The target was an MsrB domain-containing protein from seed plants (Spermatophyta).

Target sequence: MHRPRGTGEYNKLSADGFYNCAGCGTALYKSVTKFDSGCGWPAFYEGLPGAINRSPDPDGRRTEITCAACGGHMGHVFKGEGFKMPTDERHCVNSVSIKFIPGDAPASS

Starting antibody Fv, numbered sequentially along each chain (H: marks heavy, L: light, and target residues have no prefix): VH: EVQLQESGTELVKPGASVKISCKASGYTFTDGASHWVKQRPEQGLEWIGYIRLSKGRTKYNEKFKVKATLTADQSSSTAYMQLNSLTSEDSAVYFCKRYGRGEQFAEYWGQGTTLTVSS VL: DIELTQSPSSLSASLGGKVTITCKASQDLISLQGWYQHKPGKGPRLLIHYTSKRQPGIPSRFRGSGSGRDYSFSISNLEGGDIATYYCLQIFYGQTFGGGTKLEIK

The two are predicted to dock like this:
């Protein structure tokens, strides 16, 4: 019997931060929404409000996710997989499409 | 090296339509989108929208949904914007823009297309 | 859409001086805000992204700061080449430009 991982198990980052679109720099995911789906790829259970567009693939089997701001391809979202997350979704994101940005207050750099 | 080449300057009459283009060379992000921005001195910069070259999907600023129609030809890496029912308010410089991939926040801009609508 | 209120709309300053431009958003941008420079006859140029991060090649005299809904941009040690219009940009939800600030140097 396999049990989905809980949100606490994936909230290992003590520093707050965001995963931003590698193209345009818009924020897409809070780091706390990242979890280990067991496949070794970046997975998130929820995007920031309005950050992610969804489009069914032409064959109807998968749903593409893109950056809402720039339109860049990010990966796919899957629903109903039984992970024990606040949502029942897995945003499977190509690692080249995102960049981690620490949550430090913006200041002169 | 990425370069975005826009179509040349256009002088058109009110009520006409125009179609301007933006062709990329050296740009390898095939799943990316081409954006359009309007610039007028008194009105500043306005984002018009984008089109994804690979899938033809669009997103528009609500102000431009009727005025502009975005299309693309992925095989030539070319995006197009058609502006309809032209008025003097459409006289502007129109830029295309694309984002890089892999490099944080890389942007590529076309040289601008000047559209003049006059009788 | 997110509204950006940029102030002032124009300003005049002396060579070697400092200017500050502000940008207030209608909602929290979570620092997904930046600044563009636009000179006539050229494409816009991104100066600062993520509130305070300068693009490569941008001198440190260009500075951005802020959080939440309130952001600012300053240019110190003003040079003649800084004559331009400056735009606040948000990229949190779509893209919105502020109204612009035309900088003159006397």
């Amino acid at each position: 019997m396999h049990r989905p991982r809980g949100t606490g198990e994936y909230n290992k980052l003590s520093a707050d931060g965001f995963y931003n679109c590698a193209g345009c720099g818009t924020a897409l995911y809070k780091s706390v929404t990242k979890f280990d789906s067991g496949c070794g790829w970046p997975a998130f259970y929820e995007g920031l409000p309005g950050a992610i567009n969804r489009s069914p693939d032409p064959d109807g089997r998968r749903t593409e996710i893109t950056c809402a701001a720039c339109g860049g391809h990010m990966g796919h979202v899957f629903k109903g997989e039984g992970f024990k997350m606040p949502t029942d979704e897995r945003h499977c994101v190509n690692s080249v499409s995102i960049k981690f940005i620490p949550g430090d207050a913006p200041a002169s750099s | 090296e990425v370069q975005l080449q826009e179509s040349g300057t256009e002088l058109v009459k009110p009520g006409a339509s125009v179609k301007i283009s933006c062709k990329a060379s050296g740009y390898t992000f095939t799943d990316g989108a081409s954006h359009w921005v309007k610039q007028r001195p008194e009105q500043g910069l306005e984002w018009i929208g984008y089109i994804r070259l690979s899938k033809g999907r669009t997103k528009y600023n609500e102000k431009f949904k009727v005025k502009a129609t975005l299309t693309a030809d992925q095989s030539s890496s070319t995006a197009y914007m058609q502006l309809n029912s032209l008025t003097s308010e459409d006289s502007a410089v129109y830029f295309c823009k694309r984002y890089g991939r892999g490099e944080q926040f890389a942007e590529y801009w076309g040289q601008g297309t000047t559209l003049t609508v006059s009788s | 859409d997110i509204e950006l209120t940029q102030s002032p709309s124009s300003l005049s300053a002396s060579l070697g001086g400092k200017v500050t431009i502000t940008c207030k958003a209608s909602q929290d941008l979570i620092s997904l805000q930046g600044w563009y420079q636009h000179k006539p006859g050229k494409g816009p140029r991104l100066l600062i992204h993520y509130t305070s991060k300068r693009q490569p090649g941008i001198p440190s005299r260009f500075r951005g700061s802020g959080s939440g809904r309130d952001y600012s941009f300053s240019i110190s040690n003003l040079e003649g080449g800084d004559i331009a219009t400056y735009y606040c940009l948000q990229i949190f939800y779509g893209q919105t430009f502020g109204g612009g600030t035309k900088l003159e140097i006397k």

All structures and effects here were computed, and none was confirmed by experiment.

The first mutant combined H:Tyr50 to Phe with L:Arg54 to Thr. The tyrosine, in CDR-H2, hydrogen-bonded to Asn53 and lay against Ala69, Cys70 and Gly71, while the arginine made no stable contact. The pair was predicted to render the binder much less potent than its parent, the starting design. No reliable pose emerged. Losing the hydroxyl may have mattered, though the edits were not separated.

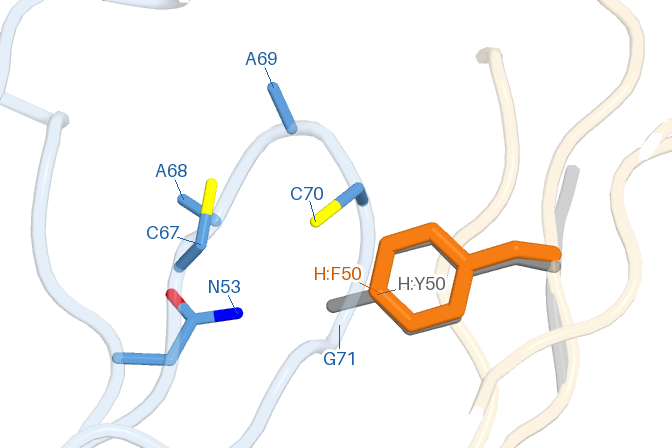
H:Tyr50 to Phe beside Asn53 and Cys67 through Gly71, with the old side chain gray, the new one orange and target residues blue. Here and below, any dashes link polar atoms that lie close in one sampled model; a bond that most other predictions lack is treated as absent in the text.

Next came H:Lys59 to Gln and H:Tyr99 to Phe. The lysine bonded to the Ala68 backbone, and the tyrosine, in CDR-H3, covered Gly23, Cys24 and Cys70. Together, the edits severely impaired predicted binding. The complex could not be placed with confidence. Since phenylalanine kept the ring, I suspected the loss of the lysine's long, charged hydrogen-bond donor.

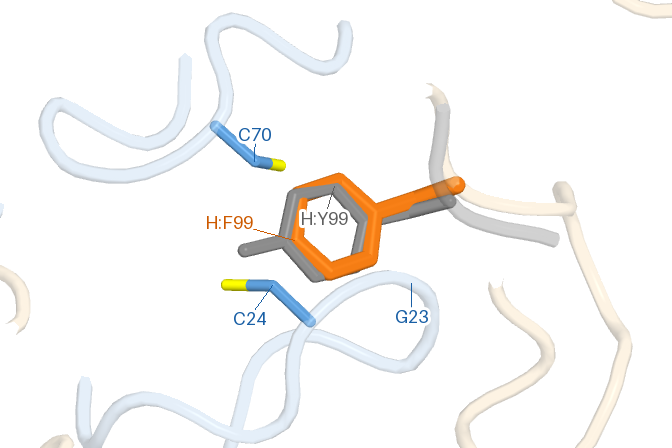
H:Tyr99 to Phe near Gly23, Cys24 and Cys70.

H:Gly100 to His was paired with L:Phe92 to Tyr. The glycine grazed Ala22 and Gly23, and the phenylalanine grazed Thr26. This mutant was computed to bind far less strongly than the parent. It had no dependable pose; a side chain replacing glycine might have crowded the target or strained CDR-H3.

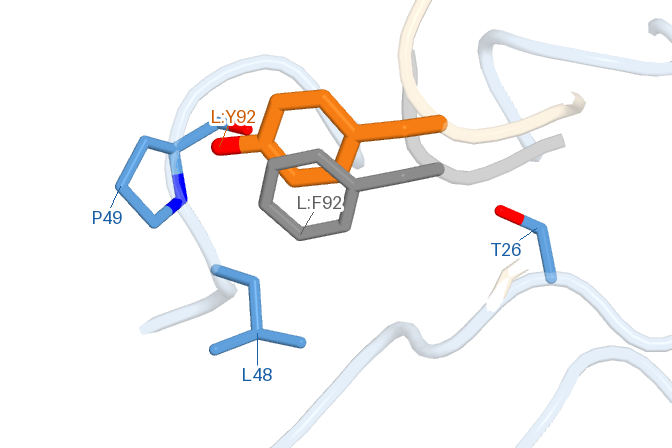
L:Phe92 to Tyr, overlaid on the parent's pose, near Thr26, Leu48 and Pro49.

H:Arg57 to Lys came with H:Phe105 to Val. The arginine hydrogen-bonded to Ser55, and the phenylalanine rested on Cys24 and Gly25. The edits made a much tighter predicted binder, which became the parent. The lysine only brushed Ser55, while the valine kept Cys24. L:Ile91 lost its contact with Gly25 and its bond to Thr26, but L:Gln33 bonded to the Cys24 backbone, L:Ile30 reached Ala27 and L:Tyr50 reached Asn20. The gain may have come from this reseating of the light chain.

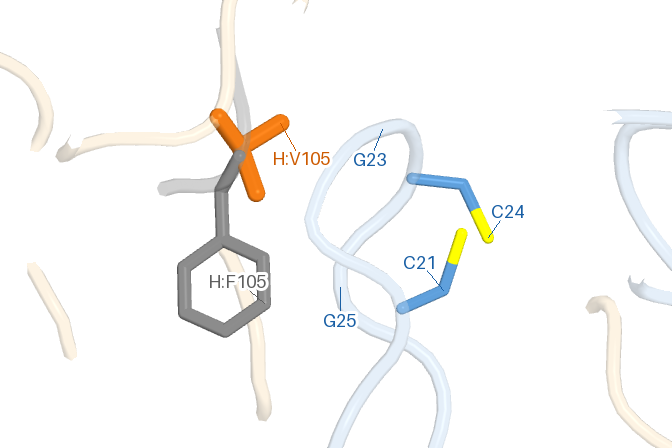
H:Phe105 to Val beside Cys21, Gly23, Cys24 and Gly25.

H:Val105 to Thr was then tried with L:Phe92 to Leu. The valine sat on Cys24, and the phenylalanine skimmed Thr26, Ala27, Pro49 and Gly50. In the model, the pair strongly disfavored complex formation. Threonine still met Cys24 and leucine still skimmed Thr26 and Ala27, but the pose shifted, breaking the L:Gln33 bond and a salt bridge from H:Glu103 to Lys99. A hydroxyl may have suited the nonpolar contact at Cys24 poorly.

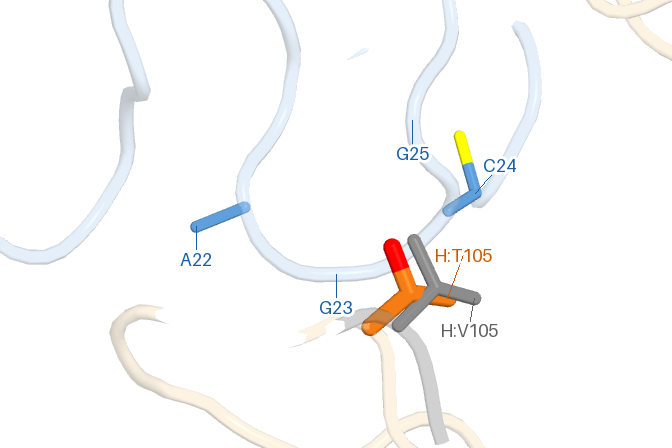
H:Val105 to Thr beside Ala22 through Gly25.

Another mutant joined L:Ser31 to Ala with L:Ile91 to Leu. The serine had no lasting contact, while the isoleucine, in CDR-L3, nestled against Cys24, Thr26 and Ala69. These edits rendered the binder more potent in the prediction and were carried forward. Leucine kept the same partners, while H:Phe29 reached Gly72, H:Arg101 reached Ser97, and the H:Glu103 backbone bonded to Lys99. Its different branching perhaps let the heavy chain settle closer.

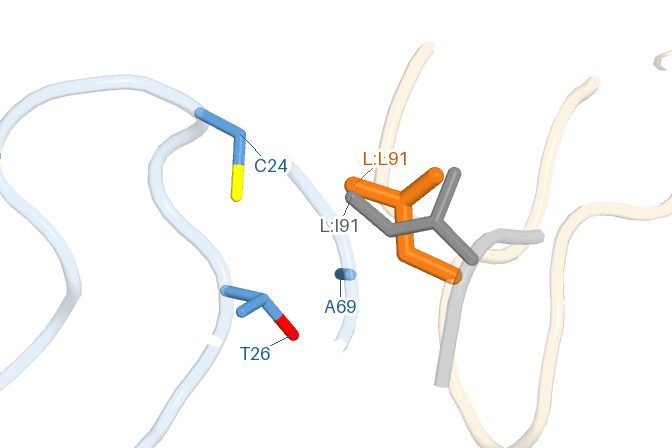
L:Ile91 to Leu among Cys24, Thr26 and Ala69.

H:Phe29 to Trp accompanied H:Tyr99 to Arg. The old rings touched Gly72 and the Gly23, Cys24 and Cys70 patch, respectively. When introduced, the pair was predicted to impair binding greatly. No credible pose remained, possibly because a flexible, charged side chain was a poor cover for that uncharged patch.

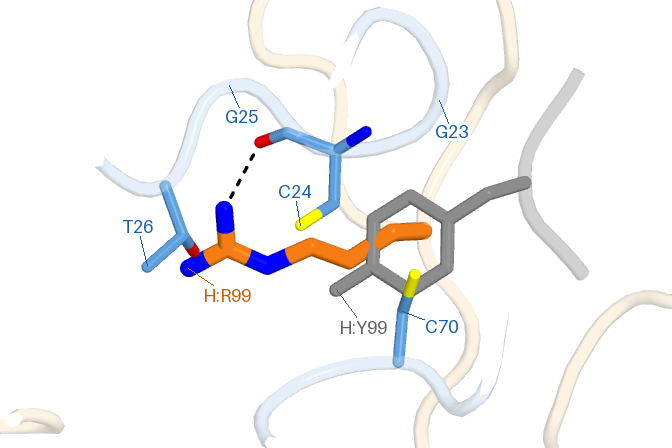
H:Tyr99 to Arg near Gly23 through Thr26 and Cys70.

H:Ala33 to Leu was combined with L:Tyr50 to Ile. The alanine lay just within reach of Cys70 and Gly71, and the tyrosine leaned on Asn20 and Ile101. The mutant was expected to bind much more weakly than the parent. Its placement was uncertain. Leucine may have been too bulky there, or isoleucine too short to replace the ring.

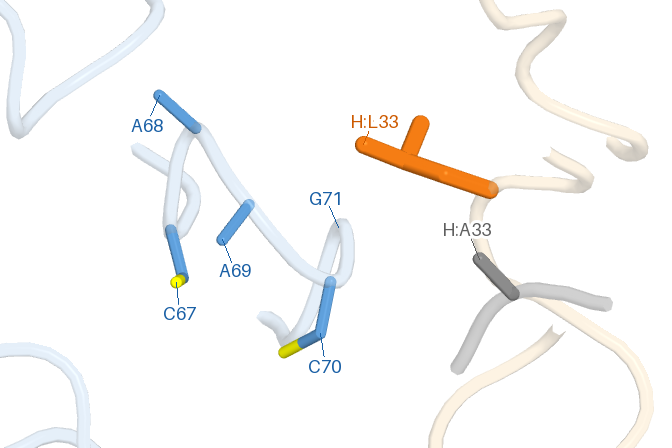
H:Ala33 to Leu beside Cys67 through Gly71.

Then came H:Arg52 to His and L:Lys53 to Phe. The arginine formed a salt bridge with Glu64, lay against Thr66 and Gly71, and bonded to the Gly71 backbone; the lysine touched Ile101. The result was a far looser predicted binder. Phenylalanine kept Ile101 and added Ala107, but histidine merely grazed Gly71 and Gly72, and H:Tyr50 lost a bond to the Ala68 backbone. Histidine probably lacked the reach and charge to stand in for arginine.

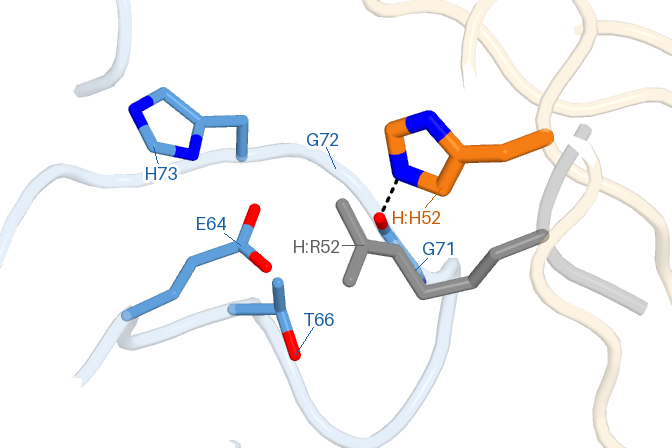
H:Arg52 to His near Glu64, Thr66 and Gly71 through His73.

H:Tyr50 to Ala went with H:Ala106 to Tyr. The tyrosine bonded to the Ala68 backbone and covered Cys70 and Gly71, while the alanine hardly met Gly23. Relative to the parent, the edits seemed to disfavor the modelled complex sharply. No trustworthy pose was found. Removing one ring could have left a gap, and adding another could have caused crowding.

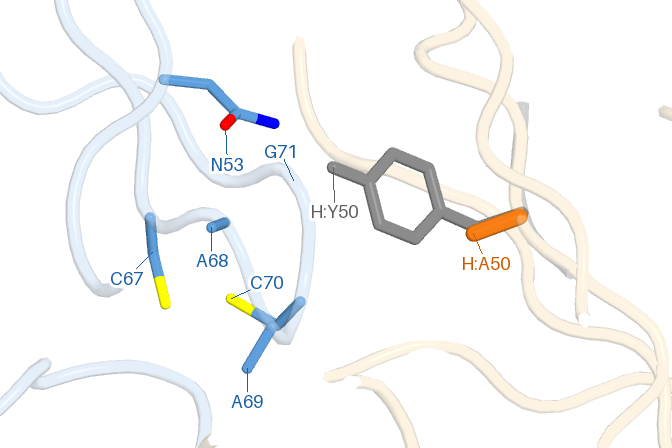
H:Tyr50 to Ala, overlaid on the parent's pose, near Asn53 and Cys67 through Gly71.

H:Tyr99 to Phe returned, now with H:Val105 to Ile. Both old residues touched Cys24, and the tyrosine also met Gly23 and Cys70. The pair left predicted potency about the same, and the parent stayed. Phenylalanine kept the tyrosine's contacts, and isoleucine moved to Ala22. The hydroxyl therefore looked dispensable, adding to my earlier suspicion of H:Lys59 to Gln, although the background had changed.

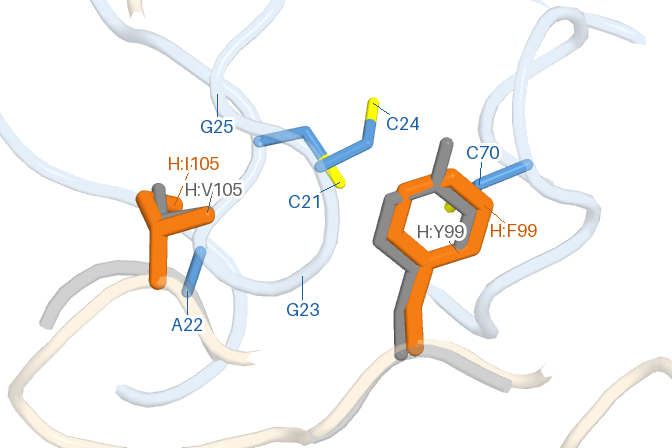
H:Tyr99 to Phe and H:Val105 to Ile near Cys21 through Gly25 and Cys70.

One mutant carried H:Lys57 to Glu, L:Phe92 to Gln and L:Tyr93 to His. The lysine brushed Ser55, the phenylalanine brushed Pro49, and the tyrosine rested on Gly50. Together they improved predicted binding, giving a new parent. Glutamate hydrogen-bonded to Ser55 despite the like charge of nearby Glu64, and H:Lys55 gained bonds to the Ser55 side chain and backbone. Glutamine stayed marginal, while histidine, H:Phe29 and H:Arg101 lost their hold. The bonding around Ser55 may have outweighed those losses, but no edit was tested alone.

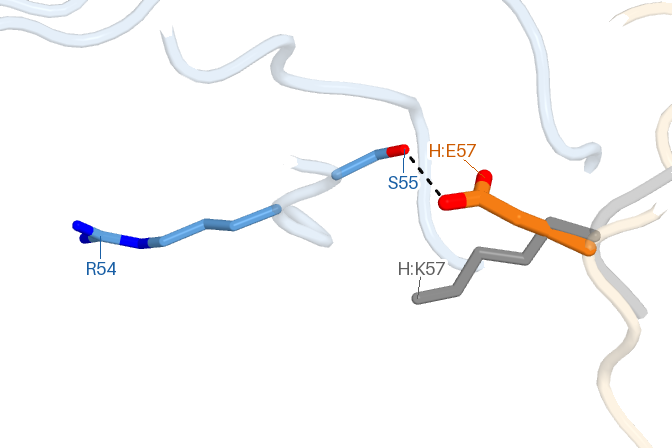
H:Lys57 to Glu beside Arg54 and Ser55.

H:Ala33 to Ser was tried with L:Gln95 to Trp. The alanine grazed Cys70 and Gly71, and the glutamine bonded to the Ala69 backbone. The mutant was computed to bind about as strongly as the parent, which was retained. Serine added a bond to the Cys70 backbone, and tryptophan preserved the one to Ala69. A small polar group apparently fitted, without evident net benefit.

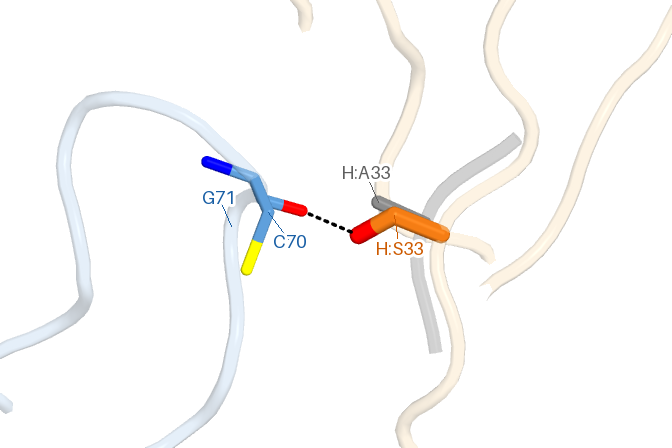
H:Ala33 to Ser beside Cys70 and Gly71.

H:Val105 to Tyr was paired with L:Lys53 to Tyr, replacing residues that touched Cys24 and Ile101, respectively. The predicted binder was neither appreciably tighter nor looser, and was not kept. H:Tyr105 spread over Ala22, Cys24 and Gly25, but L:Tyr53 only skimmed Ile101, and H:Glu103 lost its backbone bond to Lys99. Gains and losses may have cancelled; there was evidently room for a ring near Cys24.

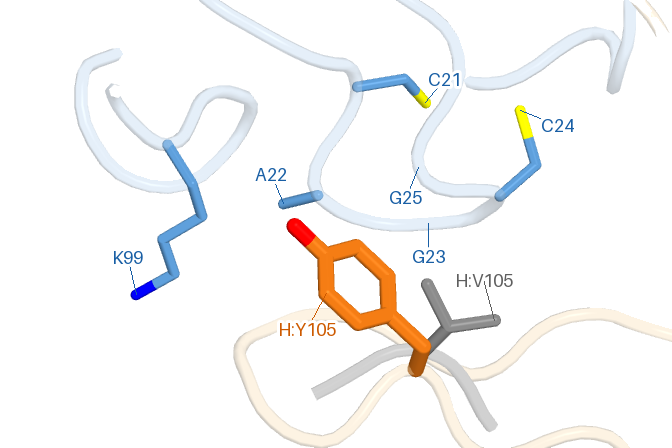
H:Val105 to Tyr near Cys21 through Gly25 and Lys99.

H:Arg52 to Lys came with H:Tyr99 to Val. The arginine engaged Glu64, Thr66 and Gly71, and the tyrosine spanned Gly23, Cys24 and Cys70. The pair strongly disfavored complex formation in the prediction. Lysine kept only Thr66, and valine only Gly23. Positive charge alone apparently could not replace the guanidinium group, and valine seemed too short to reach the cysteines.

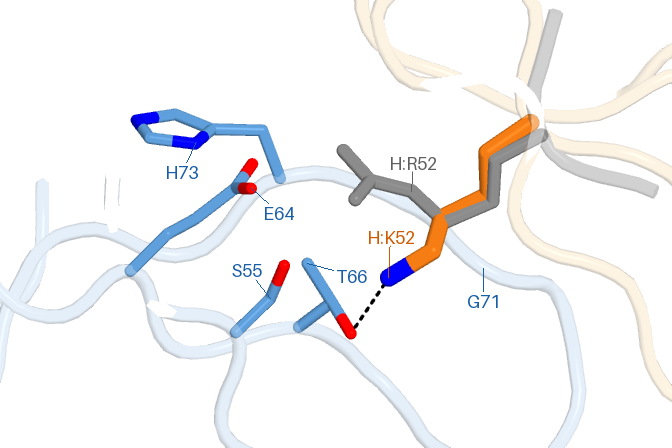
H:Arg52 to Lys near Glu64, Thr66 and Gly71.

H:Glu57 to Asp, H:Ala106 to Lys and L:Gln33 to Asn were made together. The glutamate bonded to Ser55, the alanine grazed Gly23, and the glutamine bonded to the Cys24 backbone and touched Thr26. Predicted potency was essentially unchanged, so the parent stood. Aspartate only brushed Ser55, lysine still grazed Gly23, and asparagine bonded to Thr26 instead. H:Tyr50 lost Ala69, and H:Arg52 its bond to Gly71. The contacts did not explain why these losses cost so little.

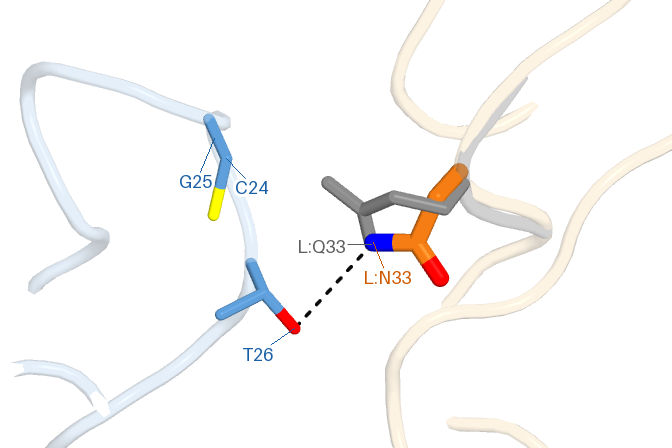
L:Gln33 to Asn beside Cys24, Gly25 and Thr26.

H:Tyr99 to Asp was combined with H:Arg101 to Gly. The tyrosine covered its usual Gly23, Cys24 and Cys70 patch, and the arginine lightly touched Ala22, His73, Val96 and Ser97. The edits greatly impaired modelled binding. No convincing pose survived. A carboxylate against the cysteines was probably costly, and glycine may have loosened the loop.

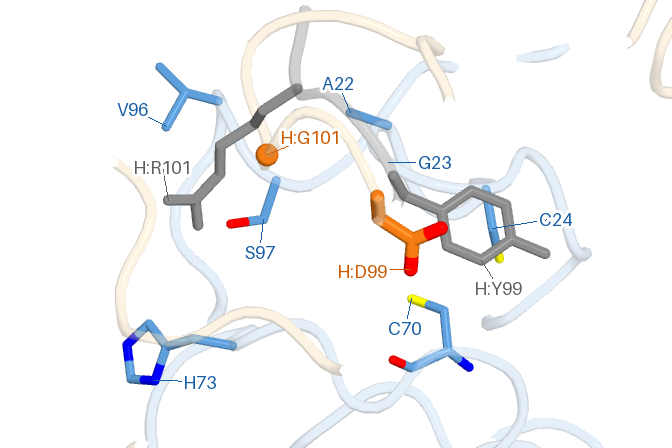
H:Tyr99 to Asp and H:Arg101 to Gly near Ala22 through Cys24, Cys70, His73, Val96 and Ser97.

Another mutant combined H:Asp31 to Asn, H:Tyr50 to His and H:Tyr99 to His. The aspartate touched His73, H:Tyr50 engaged Ala68 through Gly71, and H:Tyr99 covered Gly23, Cys24 and Cys70. It was predicted to bind about as strongly as the parent and was not adopted. Asparagine added a backbone-to-backbone bond with His73, and H:Phe29 regained Gly72, perhaps offsetting the much lighter contact of H:His50. H:His99 kept the whole patch, suggesting that a flat ring was what mattered there.

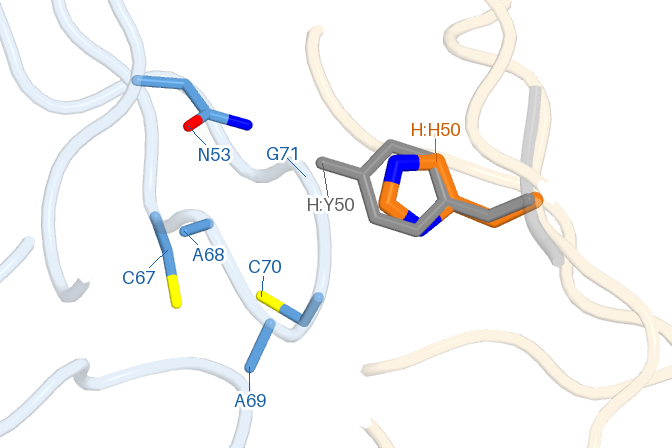
H:Tyr50 to His near Asn53 and Cys67 through Gly71.

The best design overall carried H:Arg57 to Glu (by way of Lys), H:Phe105 to Val, L:Ser31 to Ala, L:Ile91 to Leu, L:Phe92 to Gln and L:Tyr93 to His. It was predicted to bind far better than the starting design, with a confidently modelled interface.

Its sequence: VH: EVQLQESGTELVKPGASVKISCKASGYTFTDGASHWVKQRPEQGLEWIGYIRLSKGETKYNEKFKVKATLTADQSSSTAYMQLNSLTSEDSAVYFCKRYGRGEQVAEYWGQGTTLTVSS VL: DIELTQSPSSLSASLGGKVTITCKASQDLIALQGWYQHKPGKGPRLLIHYTSKRQPGIPSRFRGSGSGRDYSFSISNLEGGDIATYYCLQLQHGQTFGGGTKLEIK

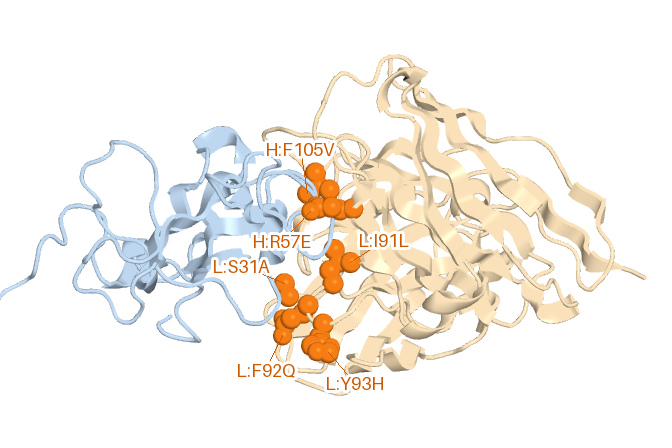
The whole final complex, with the target pale blue, the binder pale orange and side chains that differ from the start as orange spheres.

The predictions favored a binder that covered the target loops around Cys24 and Cys70 with a ring at H:99 (Tyr, Phe or His) and hydrophobic side chains at H:105 and L:91, with Val and Leu in the best design. Exposed backbone in those loops took hydrogen bonds from H:His35, H:Tyr50, H:Arg52, H:Lys59, L:Gln33 and L:Gln95. Near Glu64, the predictions favored arginine at H:52, alongside H:Lys55, which paired with Asp57 and Glu64, and a partner for Ser55 such as H:Glu57. H:50 seemed to want a ring able to hydrogen-bond, and H:33 a small side chain. At the rim, L:Ile30 covered Phe18, Ala27 and Leu48, and L:Tyr50 covered Asn20 and Ile101.

Because edits always came in groups, the warnings remained inferences. The predictions argued against charged or short side chains at H:99, replacing H:Arg52 or H:Lys59, Phe or Ala at H:50, Thr at H:105, and added bulk at H:33 or H:100.